Client: My target is the bacterial addiction module toxin RelE. Which site is the nanobody modelled against?

Consultant: A surface where the target's N-terminal strand meets neighbouring helices and the C-terminal tail.

Client: Here is the target: MPKIPVVFYRESDGTAPVLDWLDALPAKAQDKCRIKIERLYELGHELRRPEADLLRDGIYELRIGLQGMNYRILYFFHGRTAAVLAHGLVKERVVPSREIELALTRKRRFEQDPERHTYEET

And the starting nanobody: QLQLVESGGGLVQAGGSMRLSCAASGSSSIYFMGWHRQAPGKQRELVAAIFYRLTKYDDSVKGRFTISRDNTKNTVYLQMNSLKVEDTAVYYCARIKITSGGALYYWGQGTQVTVSS

Predicted structure:
């Protein structure tokens, strides 16, 4: 059993922002992000600095560094049962507040209807 | 309601190959798919998993086992090559569905794999 399943947030129209973002990254960056997502899957709530950190209001950042680039995947927990990947970005120094607000908006939508906002391959 | 049916197990000599299948019925999306195994007297352990477009393998099976899926048949497979006596176990497939109440795990009934020397 994984310690906690990791799922991708989807919009009402079925698009999955983190998946789309990952697909646009160079192959090496995709591979590095995959490794860190696997760490989140293995450790769940126990994933800590330097790999992850709480930003605010229940939004965490998963940290992926590669060749001077600072990739971030913003995520939140659905109770004690899942981690939900909400937003991907490349940051310069700090995660801008607008990026955190986007993740928070997605968290609120997800919590109102988790099944509708969980990405599923059919 | 999701039902999982494993098939393909049986007796095989060490060094041999076997493919397990896990068919899902009940019209469910495949989000997370995994194979676990439990040998007598041991804890159930993850063998292989697919989530998103990623696969994960227990170190003891890397290079020998391959997980794959066929979405048109709603089926996940575990190809097991170079089998060892230590691979003897009941193999279970698992799937996960996210609901308002949390993550629900679904398990198959299991299929016995016995590897003889």
């Amino acid at each position: 059993m994984p310690k906690i399943p990791v799922v991708f947030y989807r919009e009402s129209d079925g698009t999955a922002p983190v998946l789309d973002w990952l697909d646009a990254l160079p192959a090496k960056a995709q591979d590095k992000c995959r490794i860190k997502i696997e760490r989140l899957y293995e450790l769940g709530h126990e994933l800590r600095r330097p790999e992850a950190d709480l930003l605010r209001d229940g939004i965490y950042e998963l940290r992926i560094g590669l060749q001077g680039m600072n990739y971030r995947i913003l995520y939140f927990f659905h109770g004690r049962t899942a981690a939900v990947l909400a937003h991907g970005l490349v940051k310069e120094r700090v995660v801008p507040s607008r990026e955190i607000e986007l993740a928070l908006t997605r968290k609120r939508r997800f919590e109102q209807d988790p099944e509708r906002h969980t990405y599923e391959e059919t | 309601q999701l039902q999982l049916v494993e098939s393909g197990g049986g007796l095989v000599q060490a060094g041999g190959s076997m493919r397990l299948s896990c068919a899902a019925s009940g019209s469910s999306s495949i989000y997370f798919m995994g194979w676990h195994r439990q040998a007598p007297g041991k804890q159930r352990e993850l063998v292989a998993a697919i989530f998103y477009r990623l696969t994960k393998y227990d170190d003891s099976v890397k290079g020998r086992f391959t997980i794959s899926r066929d979405n048109t048949k709603n089926t996940v497979y575990l190809q097991m090559n170079s089998l060892k006596v230590e691979d003897t176990a009941v193999y279970y497939c698992a799937r996960i569905k996210i609901t308002s109440g949390g993550a629900l795990y679904y398990w198959g009934q299991g299929t016995q794999v016995t590897v003889s020397s």

Consultant: Numbering runs sequentially along each chain, without an antibody scheme. All structures and binding effects here come from computation rather than measurement.

Client: What does Lys56Phe do in the binder's CDR2?

Consultant: It makes a better predicted binder, which becomes the running best. Lysine forms a salt bridge with the target's Glu42; phenylalanine gives that up and lies against target Lys3, Tyr41 and Glu42. An aromatic ring probably suits the surface around that tyrosine.

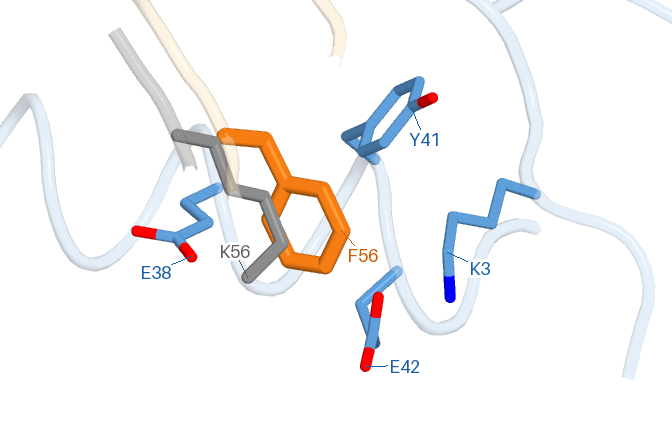
Lys56Phe, with the old side chain gray, the new one orange, and target Lys3, Glu38, Tyr41 and Glu42 blue. Throughout, dashed lines are the polar contacts of just the one model drawn; some don't hold up in repeat predictions, and the text doesn't count them.

Client: And Tyr31Ala + Arg53Ala + Gly102Leu?

Consultant: That is a far poorer predicted binder, with no reliable placement. It removes the tyrosine that meets target Val6 and Val7 and the arginine paired with target Asp23, and adds bulk where the glycine backbone bonds to target His78. The blame can't be divided.

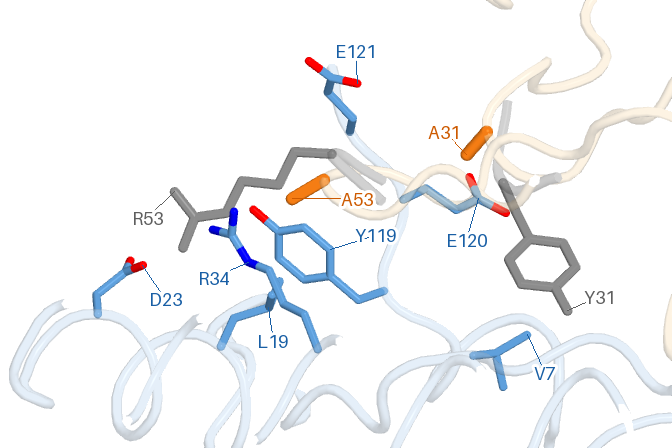
Tyr31Ala + Arg53Ala near target Val7, Asp23 and Arg34.

Client: How about Phe51Tyr?

Consultant: Predicted binding is about the same, so the change isn't kept. The ring leaves target Tyr41 for Val6, Val7, Phe8 and Tyr119, hydrogen bonding to the backbone of the last two. Contacts lost elsewhere, with target Lys3 and Val7, may offset this.

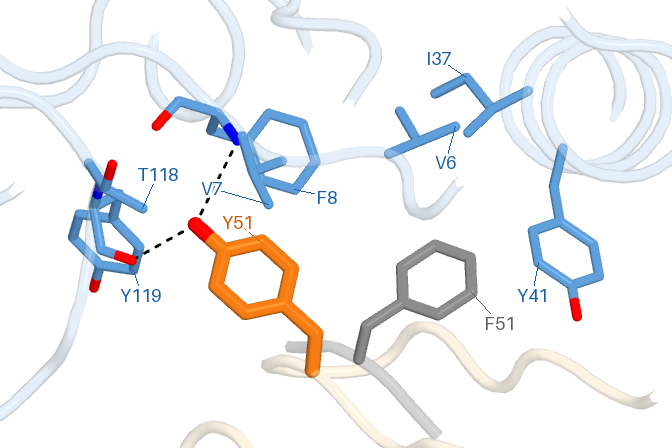
Phe51Tyr among target Phe8, Tyr41 and Tyr119.

Client: What comes of Phe32Tyr + Ile96Leu + Lys97Arg?

Consultant: A comparable predicted binder, so the running best stands. Binder position 32 loosens its contact with target Tyr41, while the similar side chains at 96 and 97 preserve packing with target Pro5 and a salt bridge to target Glu115.

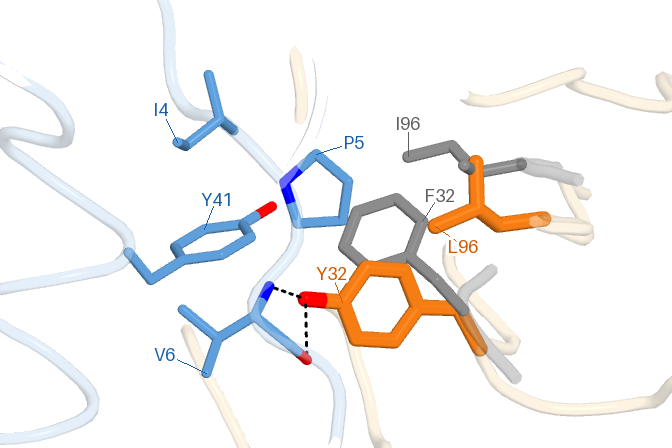
Phe32Tyr + Ile96Leu beside target Pro5 and Tyr41.

Client: And Phe51Tyr + Tyr52Ser + Leu54Met?

Consultant: This is a better predicted binder, and all three changes carry forward. Binder Tyr51 again bonds to the backbone of target Phe8 and Tyr119. Serine only grazes target Phe8, Leu19, Tyr119 and Glu121, where the old tyrosine rests, and methionine keeps leucine's contacts with target Phe8, Arg34 and Ile37. Since Phe51Tyr alone is neutral, the gain seems to need at least one companion.

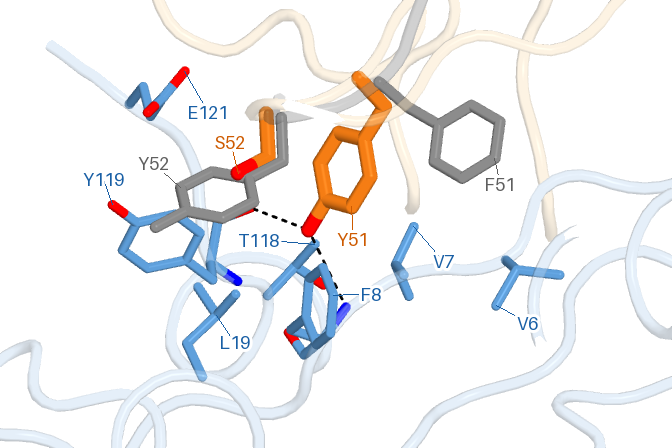
Phe51Tyr + Tyr52Ser with target Phe8, Leu19, Tyr119 and Glu121.

Client: What about Ser100Asn in CDR3?

Consultant: It is a poorer predicted binder and is dropped. Both side chains touch target Pro114. Binder Ile98 loses its contact with target Val7, but the contacts give no clear explanation.

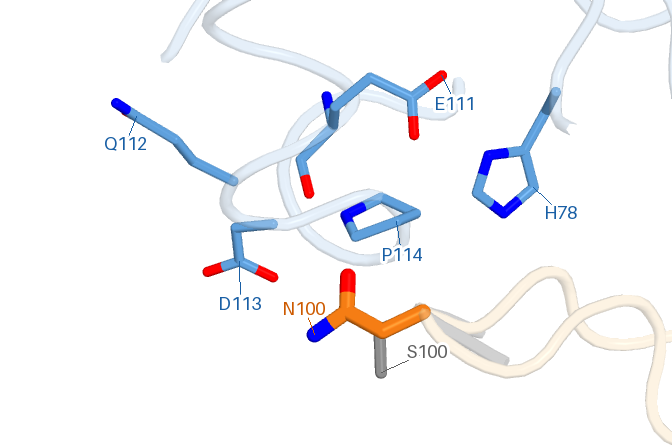
Ser100Asn near target His78 and Pro114.

Client: How does Ser29Arg + Phe32Trp + Tyr51Phe fare?

Consultant: The round yields a poorer predicted binder. Arginine reaches target Glu120 but brings positive charge near target Arg10. Tryptophan loses phenylalanine's contacts with target Val6 and Val7, and without its hydroxyl, binder position 51 loses both hydrogen bonds to the target backbone. Any of these could contribute.

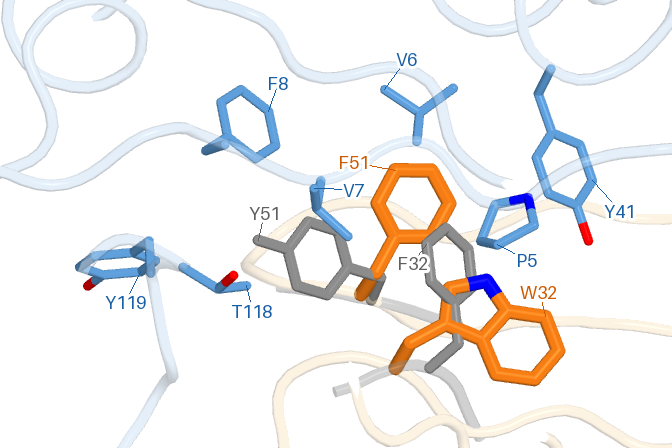
Tyr51Phe + Phe32Trp with target Val6, Val7, Phe8 and Tyr119.

Client: And Ile98Tyr?

Consultant: It is a poorer predicted binder than the running best. Tyrosine keeps isoleucine's contact with target Val7 and adds His78, Thr81 and Ala82, bonding to the Thr81 backbone. However, binder Ala103 loses its own bond to that threonine, and binder Phe32 leaves target Val7. The larger ring may unsettle its neighbours.

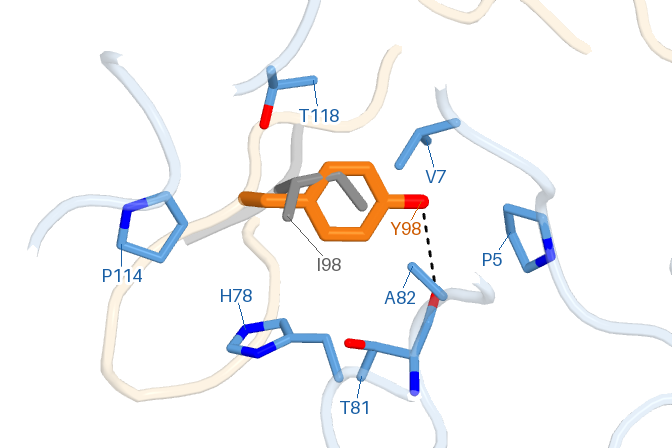
Ile98Tyr among target Val7, His78, Thr81 and Ala82.

Client: What does Ala103Thr do?

Consultant: It leaves predicted binding level and isn't adopted. Alanine touches target Thr81 and bonds to it through its own backbone; threonine also bonds to that residue, apparently an even exchange.

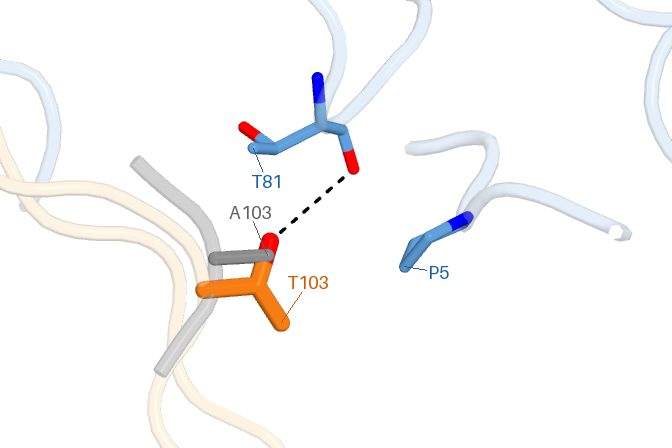
Ala103Thr beside target Pro5 and Thr81.

Client: And Ser52Tyr?

Consultant: Restoring tyrosine gives a poorer predicted binder. It settles against target Phe8, Leu19 and Glu121, which serine hardly reaches, but binder Ile98 loses target Val7 and binder Ala103 loses its bond to target Thr81. This isolates a benefit of serine in this background, perhaps because a small residue lets the rest of the binder seat well.

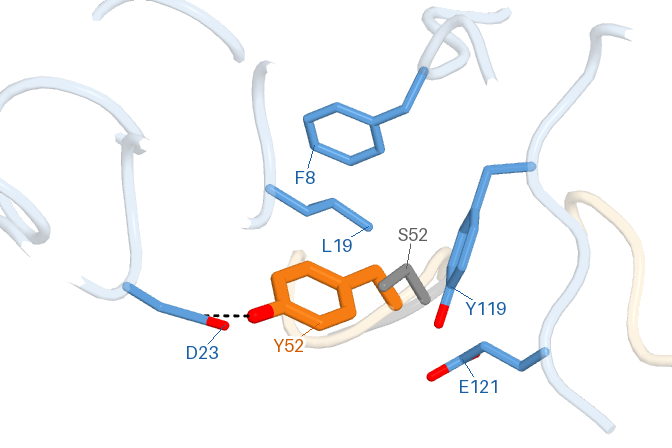
Ser52Tyr with target Phe8, Leu19 and Glu121.

Client: What happens with Phe32Ile + Tyr51Asp + Gly102Met?

Consultant: The result is a far poorer predicted binder, whose position on the target is uncertain. Two rings that cover the target's strand between Pro5 and Phe8 disappear, one replaced by a charge, and a long side chain replaces the glycine near target His78 and Thr81. Both rounds without a reliable placement enlarge binder Gly102, though neither isolates it.

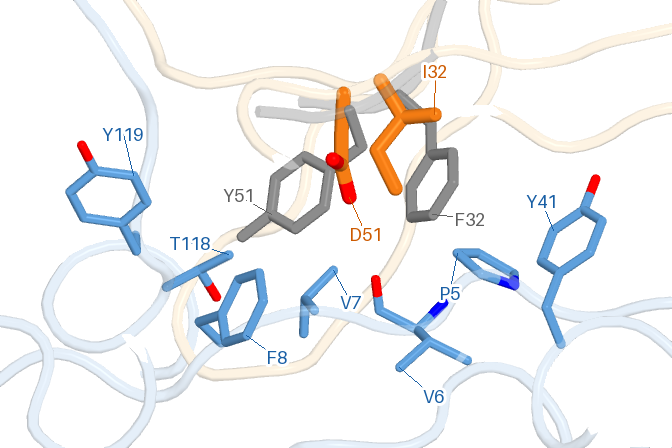
Tyr51Asp + Phe32Ile laid onto the earlier design's pose, with target Pro5, Val6, Val7 and Phe8.

Client: And Phe32Leu + Ser52Lys + Ser100Glu?

Consultant: Together they make a poorer predicted binder. Leucine retains target Pro5 but loses Val6, Val7 and Tyr41. Lysine reaches target Leu19 and Tyr119, and glutamate stays against target Pro114. Lost aromatic packing is a plausible cause, but larger residues at binder positions 52 and 100 also carry costs in earlier rounds.

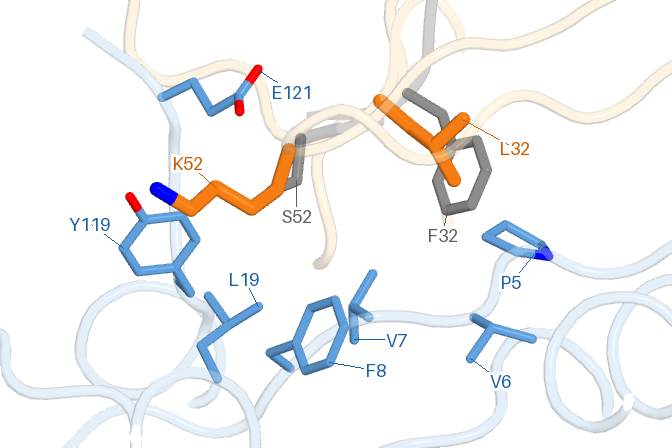
Ser52Lys + Phe32Leu near target Pro5, Val7, Leu19 and Tyr119.

Client: How about Phe56Lys?

Consultant: That reversal is a far poorer predicted binder. Lysine still touches target Glu38 and Tyr41 and adds salt bridges to Glu38 and Glu42, yet binder Phe32 and Tyr51 lose some packing on the target's strand. As in the first round, the ring wins, possibly because exposed charge pairs gain little over contact with water.

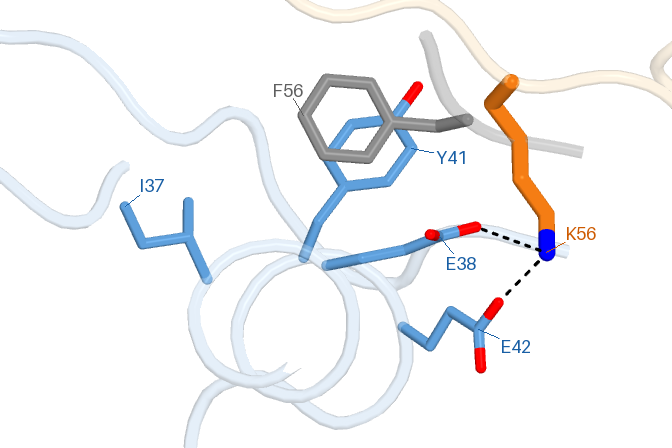
Phe56Lys beside target Glu38, Tyr41 and Glu42.

Client: And Lys97Tyr?

Consultant: It is an equivalent predicted binder, and the running best stays. Lysine's salt bridge to target Glu115 goes, and tyrosine finds no lasting partner, suggesting that the bridge contributes little.

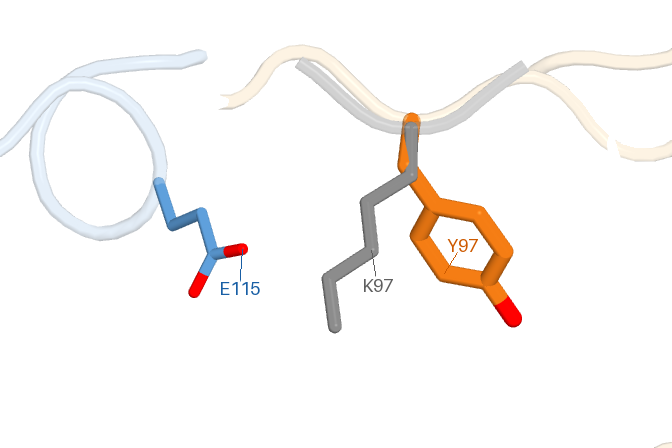
Lys97Tyr with target Glu115.

Client: What does Arg53Met give?

Consultant: Much the same predicted binding, so arginine remains. Methionine trades the salt bridge with target Asp23 for packing against target Leu19, Leu22 and Arg34. This helical patch seems to accept either arrangement.

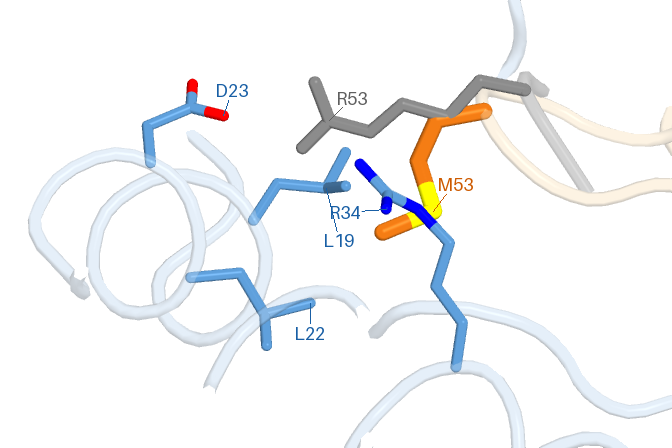
Arg53Met among target Leu19, Leu22, Asp23 and Arg34.

Client: And Arg53Trp?

Consultant: Tryptophan makes a poorer predicted binder. It loses the same bridge and touches the same residues as methionine, while binder Ile98 slips off target Val7. A rigid, bulky ring may fit less easily here than a flexible chain.

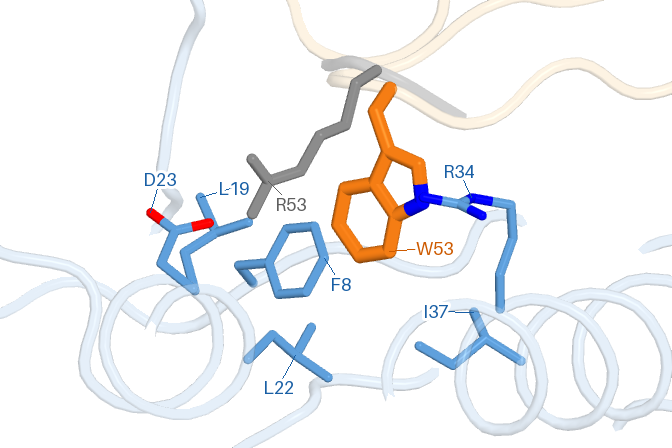
Arg53Trp among target Leu19, Leu22, Asp23 and Arg34.

Client: What about Ser28Thr in CDR1?

Consultant: Predicted binding is essentially unchanged, and serine stays. Neither residue holds a contact with the target. Binder Ile98 shifts from target Val7 to Pro5, so losing that valine contact does not always carry a penalty.

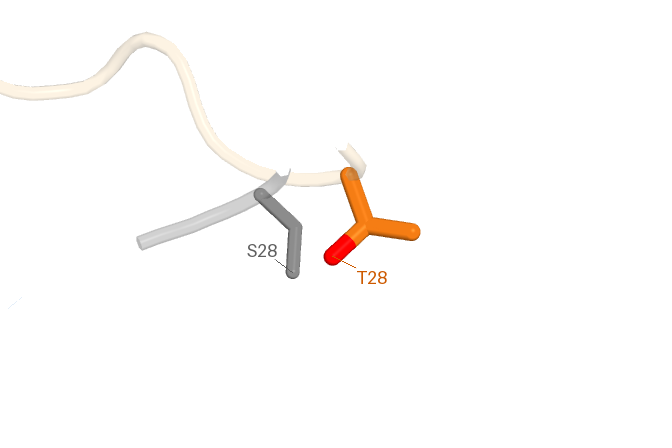
Ser28Thr, with no target residue close enough to be drawn.

Client: And Ile98Ala?

Consultant: It is a far poorer predicted binder. Alanine loses target Val7 and merely brushes Phe110, Pro114, Glu115 and Thr118, and binder Phe32 also loses that valine. With tyrosine poorer too, this spot appears to favor a medium-sized hydrophobic side chain.

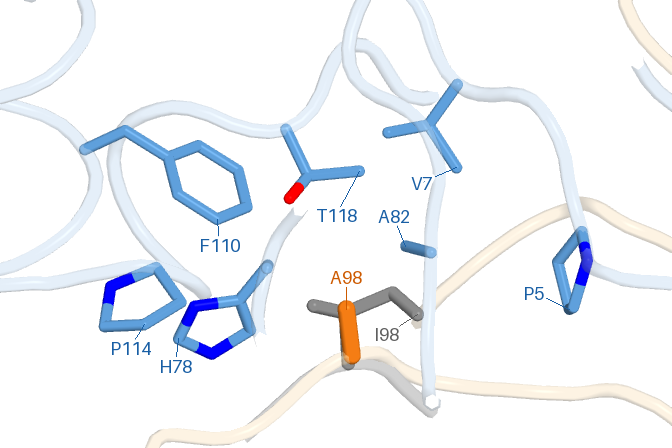
Ile98Ala near target Val7, Phe110, Pro114 and Thr118.

Client: Which design ranks highest overall?

Consultant: The one from round five, carrying Phe51Tyr + Tyr52Ser + Leu54Met + Lys56Phe. It is a far better predicted binder than the start, with moderate confidence in its modelled interface.

Its sequence is: QLQLVESGGGLVQAGGSMRLSCAASGSSSIYFMGWHRQAPGKQRELVAAIYSRMTFYDDSVKGRFTISRDNTKNTVYLQMNSLKVEDTAVYYCARIKITSGGALYYWGQGTQVTVSS

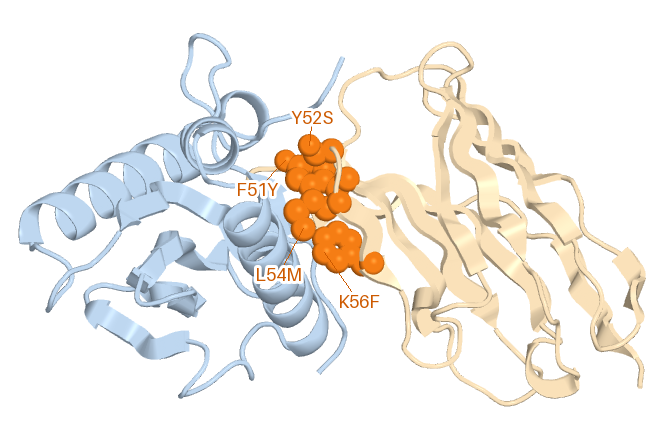
The whole final complex, with the target pale blue, the binder pale orange and side chains that differ from the start as orange spheres.

Client: So what does this target want from a binder?

Consultant: The predictions favor hydrophobic coverage of the target's strand from Pro5 to Phe8 and the helix around Tyr41. On the binder, single changes support phenylalanine at 56, isoleucine at 98, and small serines at 52 and 100. Binder Phe32 and Tyr51 cover the strand, with the tyrosine bonding to the target backbone, though their support comes from combined changes. The contribution of binder Met54 is never isolated.

Binder position 53 accepts flexible arginine or methionine, and 28, 97 and 103 tolerate the substitutions tried. The predictions disfavor lysine at 56, alanine or tyrosine at 98, large rings at 52 or 53 and, less certainly, bulk at 102. Extra contacts or salt bridges are not enough here: the favored side chains appear to be those that fit while leaving their neighbours seated.